# Side-chain replacements in an antibody Fv directed at a HIT domain protein

The target is a eukaryotic HIT (histidine triad) domain-containing protein, possibly a single domain of it.

Target sequence: MSEEPKELTLFEKIANHTIPSDMVYEDDLCCAFKDINPCAPVHIIVVPKVCDGLTQLRYMREDQEQLVGHLMRVVGIVAMQQHLEPGYRVVINDGPDAQQTVLHLHIHVIGGKKCGWPPV

Starting Fv: VH: EVQLVESGGGLVQPGRSLRLSCTASGFKFKLVYMDWVRQAPGKGLEWVAEIQSYTYGGHTEYAESVKGRFTISRDDSKSIVYLQMNSLRTEDTALYYCTRLKVVIILKIRISWFLVWGKGTTVTVSS VL: DIQMTQSPSSVSASVGDRVTITCRASQSISDLLNWYQQKPGKAPKLLIYKASTLQSGVPSRFSGSGSGTDFTLTISSLQPEDFASYFCQQSYSLPFTFGGGTKVEME

In silico complex, binder last:
């Protein structure tokens, strides 16, 4: 631990209810909320409540594998609650080429329309 | 390993006080709801009290039978939940379980269940 | 408070039997009902939450069904380790309330 955490990430502030959101799922490990600038009729962001060094998928530790597995389970739950039975796309952006702007792992759940192909 | 270990039970006279402790390990204690549930000898289960994570407001709730007499509290730095039991009555005689309540809120509907239980600590109130 | 009425209070059964336990709520609780198993001298253990969702590590012979006021727990083929007491619990509103329990015992 090279330095003390100085400020919560945007998503940590959403997860602890400091910043309002349209939250559709919450448990003791994670939450899911609607993207404020959706790219589809359904656009949900799933995040762990505590970043814990997991700014990007590339930094996932072995002891975080169960957490990330849980996030994927929650993606499925949220997708069905949002009536995405016809299908949906799951996106994790890692780094500048993927246009990641918040350094806190977050998973996009995108649906409610036919998604484009190729997937970029 | 997830564990809840209760302590502080014993034999007390009516009108006296007792403080139960529950030490938690194996999970992120500060993020979870904690509850006490009791079971009188040979009887069913009765919910007693709940404390939210302080992250989410730290609100407490009590069964009507104990309201005003019992106080639930938590020390997140030590991963301990407490039950302060004042003005004890013979009806409070029971095995007291500490529990981790799993809470899921989906589409603003709260879903919950008692995910982890301790072994319990016995409180006997008799003259 | 929501009263939970559980029946039967006890059942005598043999290994291999199908056992059905019912739980009735005094008002609709949607599907917000949980089932617990308690062996003598032990703490309760979660079996099923949200009426029908099996907790991780619980054998598939356990199943739950129901919505509204009427719920069932079924053990499809009773095993020696299933002789225990079973409790339902509503999680619809505080105070959380439990059924009176069903003791499943060897015939």
């Amino acid at each position: 631990m090279s330095e003390e955490p100085k400020e919560l990430t945007l998503f940590e502030k959403i997860a602890n209810h400091t910043i309002p959101s349209d939250m559709v799922y919450e448990d003791d490990l994670c939450c899911a909320f609607k993207d404020i600038n959706p790219c589809a009729p359904v656009h949900i962001i799933v995040v762990p409540k505590v970043c814990d060094g997991l700014t990007q998928l590339r930094y996932m530790r072995e002891d975080q594998e169960q957490l990330v597995g849980h996030l994927m389970r929650v993606v499925g739950i949220v997708a069905m609650q949002q009536h995405l039975e016809p299908g949906y796309r799951v996106v994790i952006n890692d780094g500048p080429d993927a246009q990641q702007t918040v350094l806190h792992l977050h998973i996009h759940v995108i649906g409610g329309k036919k998604c484009g192909w190729p997937p970029v | 390993e997830v564990q809840l270990v209760e302590s502080g039970g014993g034999l007390v006279q009516p009108g006296r006080s007792l403080r139960l402790s529950c030490t938690a390990s194996g999970f992120k204690f500060k993020l979870v709801y904690m509850d006490w549930v009791r079971q009188a000898p040979g009887k069913g289960l009765e919910w007693v009290a709940e404390i939210q994570s302080y992250t989410y407001g730290g609100h407490t709730e009590y069964a009507e039978s104990v309201k005003g007499r019992f106080t639930i509290s938590r020390d997140d730095s030590k991963s301990i939940v407490y039950l302060q039991m004042n003005s004890l009555r013979t009806e409070d005689t029971a095995l007291y379980y500490c529990t981790r309540l799993k809470v899921v809120i989906i589409l603003k509907i709260r879903i919950s269940w008692f995910l982890v239980w301790g072994k319990g600590t016995t409180v006997t109130v008799s003259s | 408070d929501i009263q939970m009425t559980q029946s039967p209070s006890s059942v005598s059964a043999s290994v291999g039997d199908r056992v059905t336990i019912t739980c009735r709520a005094s008002q609709s609780i949607s599907d917000l009902l949980n089932w617990y198993q308690q062996k003598p001298g032990k703490a309760p253990k979660l079996l099923i939450y949200k009426a029908s969702t099996l907790q991780s590590g619980v054998p598939s012979r356990f199943s739950g069904s129901g919505s509204g006021t009427d719920f069932t727990l079924t053990i499809s083929s009773l095993q020696p380790e299933d002789f225990a007491s079973y409790f339902c619990q509503q999680s619809y509103s505080l105070p959380f309330t439990f059924g009176g329990g069903t003791k499943v015992e060897m015939e």

The site on the target comprises a strand (Val24, Tyr25, Glu26), loop residues (His17, Asp27, Asp28, Lys49, Val50) and helical residues (Ala15, Asn16, Gln81, Gln82). Numbering is sequential along each chain and follows no antibody scheme. All structures and binding effects described here are computed predictions, and none has been measured.

Each step modifies the best design so far, called the reference. The first reference is the starting Fv, which cannot be placed reliably on the target.

## CDR-H1 and CDR-H3

Step 1 combines VH Val32Ile in CDR-H1 with VH Lys102His in CDR-H3. Neither original residue has assignable contacts. The pair comes out behind in the prediction and is dropped. Placement remains uncertain, so contacts offer no explanation.

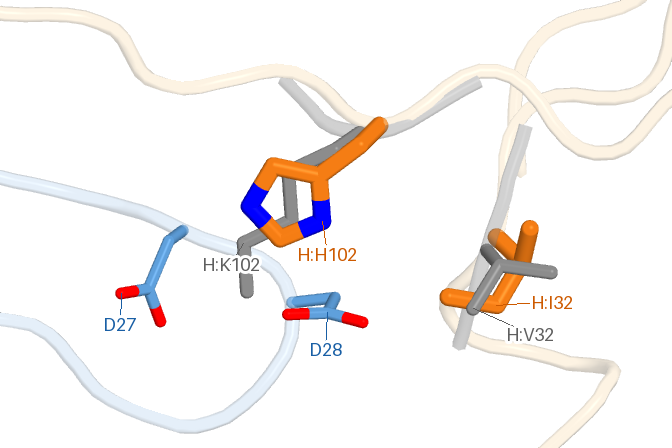
VH Lys102His and Val32Ile near target Asp27 and Asp28, with old side chains gray, new ones orange and target residues blue. Each close-up shows one of several predicted models, with close polar atoms joined by dashes; some don't hold up in repeat predictions, and the text doesn't count them.

Step 2 shortens one side chain with VH Val32Ala and lengthens another with VH Val104Ile, again without known contacts. Together they are expected to hurt. The variant has no dependable pose, and the two effects cannot be separated.

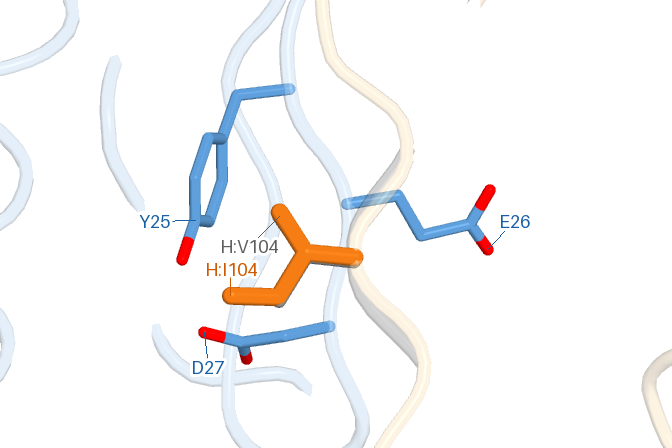
VH Val104Ile with target Tyr25, Glu26 and Asp27.

Step 3 replaces two aliphatic CDR-H3 residues, whose partners are undefined, through VH Ile105Gly and Leu107His. This is predicted to destabilize the complex, and the starting Fv remains the reference. The binding geometry is still unresolved.

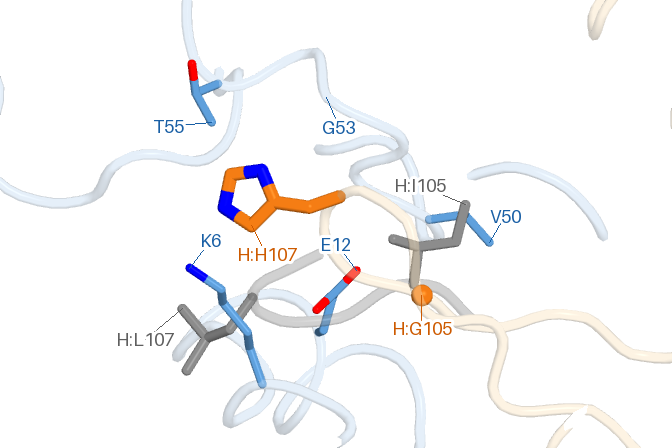
VH Leu107His and Ile105Gly, with the old binder superposed on the new pose, near target Lys6, Glu12, Val50, Gly53 and Thr55.

## CDR-H2, CDR-H3 and the VL framework

Step 4 makes the single replacement VH Tyr56His in CDR-H2, where the tyrosine has no established partner. The variant comes out far ahead in the prediction and becomes the reference. The Fv now adopts a defined pose, with VH His56 hydrogen bonding to target Glu26. The smaller imidazole ring may present a donor to the carboxylate at a distance that tyrosine cannot accommodate.

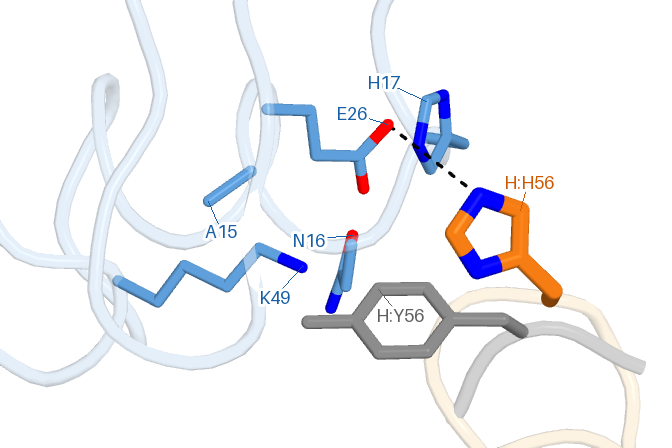
VH Tyr56His among target Ala15, Asn16, His17, Glu26 and Lys49.

Step 5 introduces VH Val103Lys and Val104Trp. VH Val103 only grazes target Glu26, Asp27 and Asp28, while VH Val104 rests against target Tyr25. The pair is predicted to destabilize the complex severely, and the defined pose is lost. Although lysine might seem suited to the acidic residues nearby, either larger side chain could crowd CDR-H3 away from the strand.

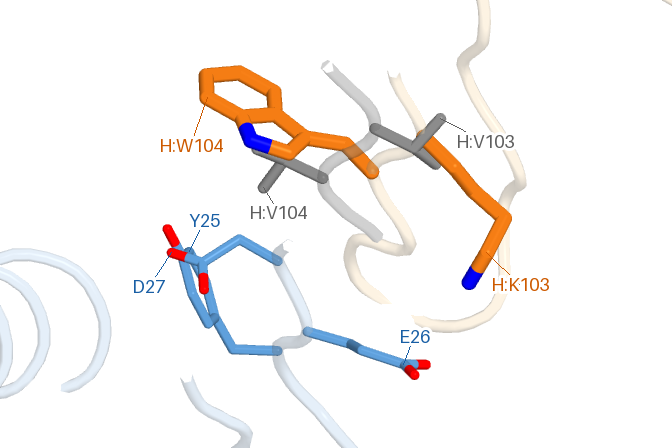
VH Val103Lys and Val104Trp beside target Tyr25, Glu26 and Asp27.

Step 6 pairs VH Thr55Val with the framework replacement VL Tyr49Arg. The threonine lies against target Asn16, and the tyrosine has no persistent target contact. The combination is expected to hurt greatly. Placement again becomes unreliable, perhaps because valine lacks a useful hydroxyl or because arginine disturbs the framework supporting the loops.

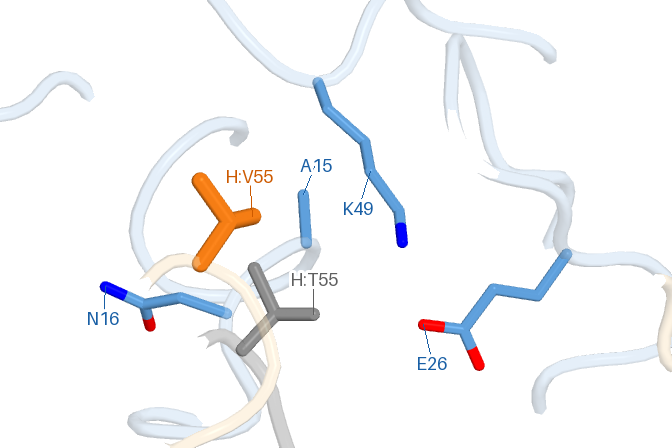
VH Thr55Val with target Ala15, Asn16, Glu26 and Lys49.

## Target Val50 and the strand

Step 7 tests VH Leu31Tyr, where the leucine contacts target Val50. The prediction is essentially unchanged, and leucine is retained. Tyrosine reaches both Lys49 and Val50 of the target, but the broader contact brings no evident benefit.

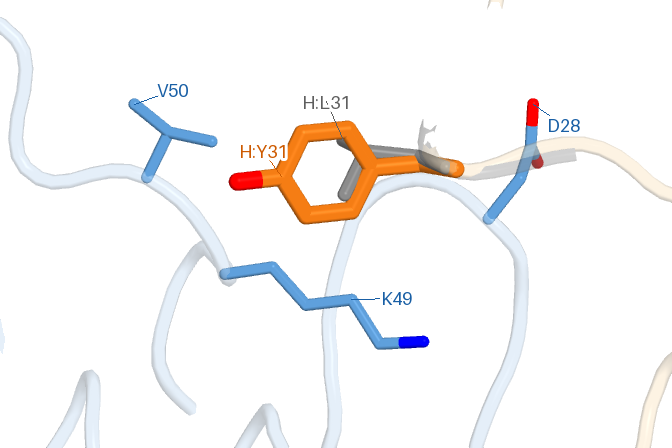
VH Leu31Tyr near target Asp28, Lys49 and Val50.

Step 8 combines VH Val104Ile and Leu107Asn. The valine sits against target Tyr25, and the leucine forms a main-chain hydrogen bond with target Val24. The pair is predicted to stabilize the complex, and both replacements enter the reference. Both interactions persist, and VH Ile105 gains packing against target Glu26. CDR-H3 may fit the strand more closely, though this step cannot apportion the credit.

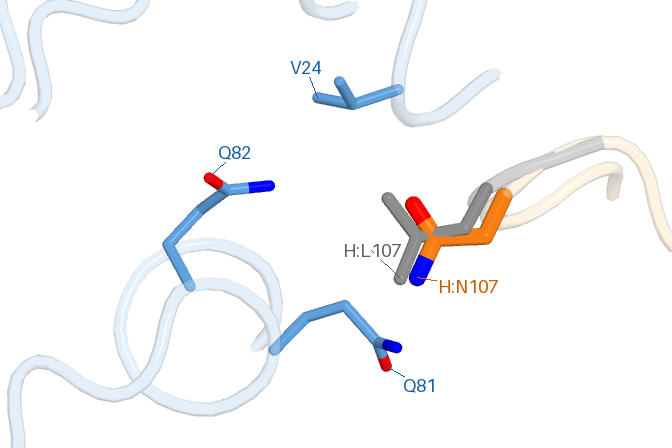
VH Leu107Asn with target Val24, Gln81 and Gln82.

Step 9 applies VH Leu31Tyr and Ile104Lys to residues touching target Val50 and Tyr25, respectively. The variant falls far behind in the prediction and has no trustworthy pose. Because Leu31Tyr alone is neutral in step 7, the lysine is the likelier cause, placing a charge where a compact hydrocarbon meets an aromatic ring.

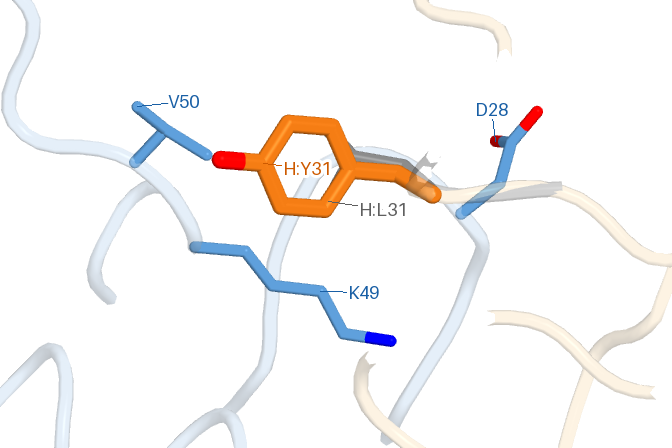
VH Leu31Tyr, with the variant superposed on the reference pose, near target Asp28, Lys49 and Val50.

Step 10 makes the charge-conserving replacement VH Lys30Arg, at a position that just brushes target Val50. It is expected to make little difference and is not adopted. Arginine keeps the same marginal contact, consistent with a peripheral position.

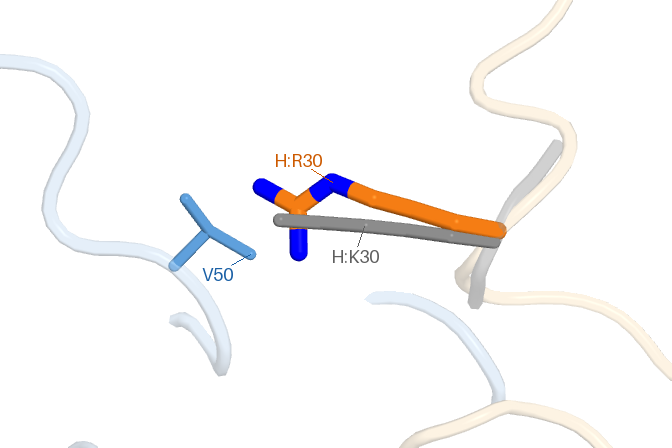
VH Lys30Arg beside target Val50.

Step 11 repeats VH Lys30Arg alongside VH Gly57Ser. The lysine skims target Val50, and the glycine has no lasting target contact. This pair is expected to help and is carried into the reference. Arginine still only skims Val50 and serine finds no steady partner, so contacts do not explain the gain. Comparison with step 10 points to the serine, alone or together with the arginine, perhaps through reduced flexibility of CDR-H2.

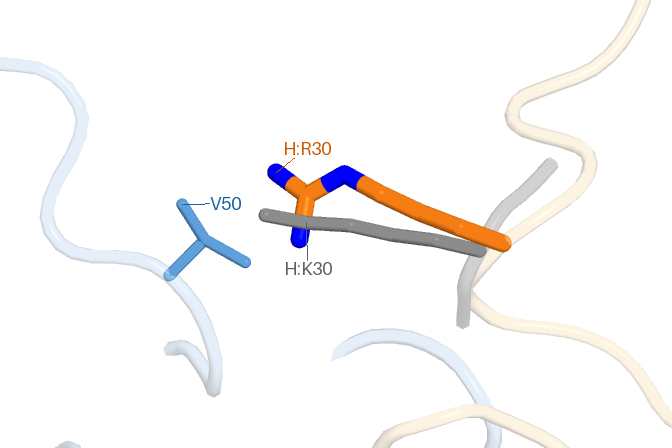
VH Lys30Arg in the step 11 variant, with target Val50.

## The target loops at Asp28 and Lys49

Step 12 introduces VH Val32His and Tyr54Leu. The valine packs against target Asp28, and the tyrosine lightly touches target Val50. The prediction puts this variant far behind. Histidine keeps the packing and adds a hydrogen bond to Asp28, while leucine grazes target Asn16. However, VH Arg100 loses its salt bridge to Asp28, and VH Thr55 loses both its contact with Asn16 and its hydrogen bond to target Lys49. These losses probably outweigh the new bond.

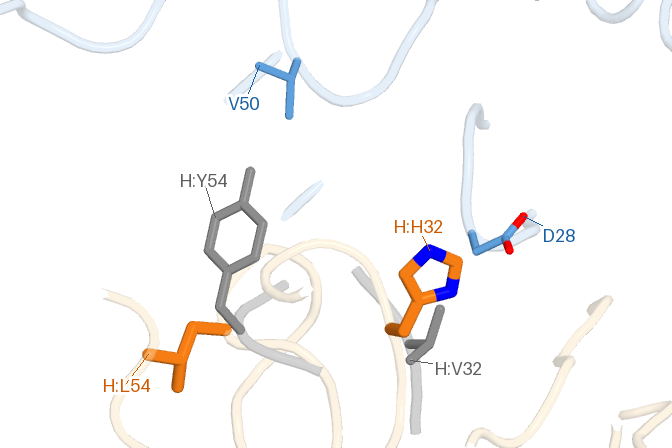
VH Val32His and Tyr54Leu with target Asp28 and Val50.

Step 13 combines VH Thr55Tyr and Val103Asn. The threonine contacts target Asn16 and Lys49, hydrogen bonding to the latter, while the valine lies at the fringe of target Glu26, Asp27 and Asp28. The pair is expected to hurt. Tyrosine extends the packing to target Ala15 but lacks the hydrogen bond, asparagine remains marginal, and VH Ile105 no longer packs against Glu26. Either lost interaction could account for the decline.

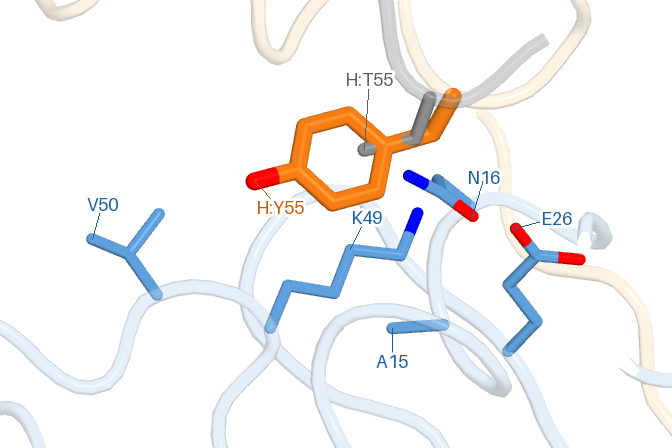
VH Thr55Tyr among target Ala15, Asn16, Glu26, Lys49 and Val50.

## CDR-H3 at target Val24 and Gln81

Step 14 restores the starting residue through VH Asn107Leu. The asparagine pairs with the backbone of target Val24 and rests against target Gln81. The reversal is predicted to destabilize the complex, so asparagine stays. Leucine preserves the backbone bond but packs against Val24 instead of Gln81. This isolates a contribution from asparagine, whose small amide may better suit the polar helix surface.

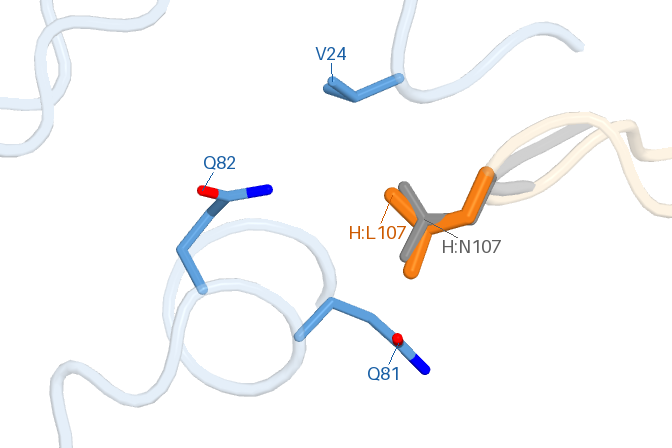
VH Asn107Leu with target Val24, Gln81 and Gln82.

Step 15 tests VH Lys102Val with Asn107Gln. The lysine forms a salt bridge with target Asp28, and the asparagine engages target Val24 and Gln81. A large predicted destabilization follows. Valine makes no consistent target contact, and glutamine retains only the backbone bond. Losing the charge pair is a plausible cost, although the longer amide may also fit poorly.

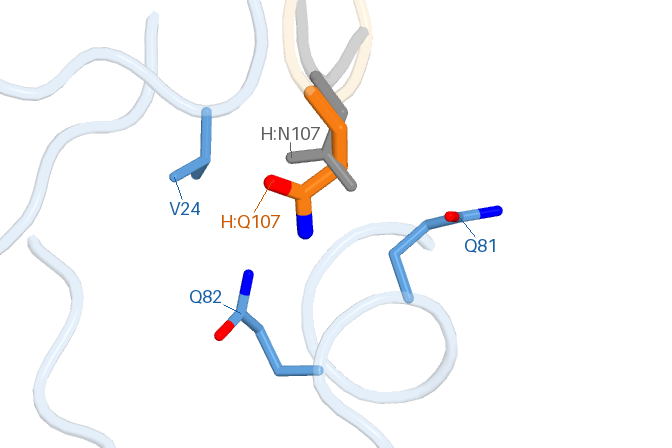
VH Asn107Gln near target Val24, Gln81 and Gln82.

Step 16 joins VH Thr55Leu and Asn107Gly, altering the threonine at target Asn16 and Lys49 and the asparagine at target Val24 and Gln81. The variant comes out far behind in the prediction. Leucine keeps the packing without the hydrogen bond to Lys49, and glycine keeps the backbone bond without the Gln81 contact. Both losses may matter, as may the flexibility glycine adds.

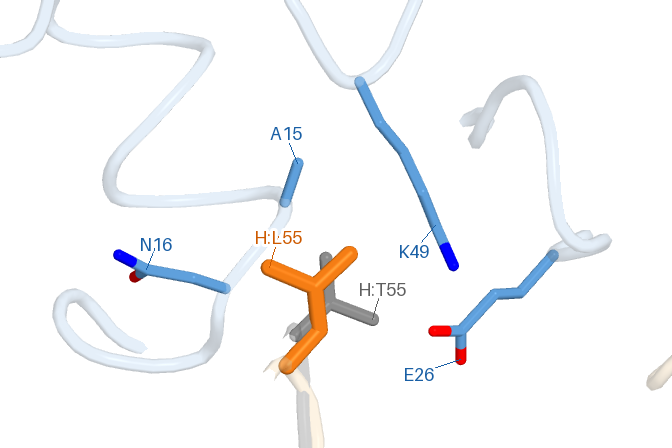
VH Thr55Leu with target Ala15, Asn16, Glu26 and Lys49.

## The whole interface

The best design overall is the reference from step 11, carrying VH Lys30Arg, Tyr56His, Gly57Ser, Val104Ile and Leu107Asn with VL unchanged. It comes out far ahead of the starting Fv in the prediction, and its interface is modelled with confidence.

Final Fv: VH: EVQLVESGGGLVQPGRSLRLSCTASGFKFRLVYMDWVRQAPGKGLEWVAEIQSYTHSGHTEYAESVKGRFTISRDDSKSIVYLQMNSLRTEDTALYYCTRLKVIIINKIRISWFLVWGKGTTVTVSS VL: DIQMTQSPSSVSASVGDRVTITCRASQSISDLLNWYQQKPGKAPKLLIYKASTLQSGVPSRFSGSGSGTDFTLTISSLQPEDFASYFCQQSYSLPFTFGGGTKVEME

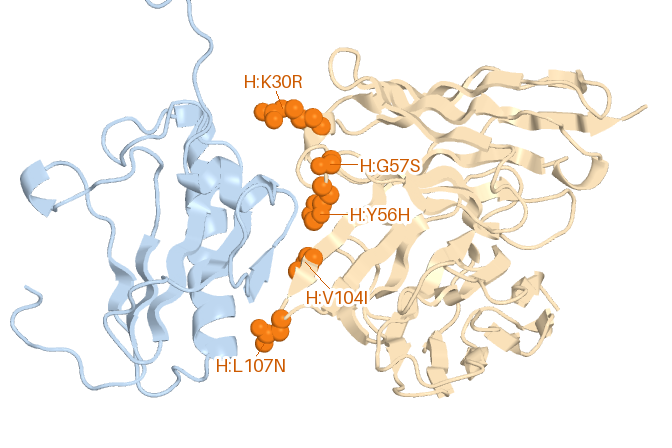
The final complex, with the target pale blue, the binder pale orange and side chains that differ from the start as orange spheres.

The predictions favor a CDR-H3 that runs along the target strand, with VH Ile105 and Asn107 bonding backbone to backbone with target Glu26 and Val24. Aliphatic side chains at VH 104 and 106 cover target Tyr25, and asparagine is preferred to leucine at VH 107, beside target Gln81. Positive charges at VH 100 and 102 pair with target Asp28, which the compact VH Val32 also contacts, while VH Leu31 suffices at target Val50.

In CDR-H2, the predictions favor histidine at VH 56, bonding to target Glu26 and lying against target His17, and the small, hydroxyl-bearing threonine at VH 55 for target Lys49. They disfavor bulk or charge at VH 104, removal of the VH 102 charge, and new contacts gained at the expense of existing polar bonds. These cautions rest on paired replacements and are less certain than the preferences for VH His56 and Asn107.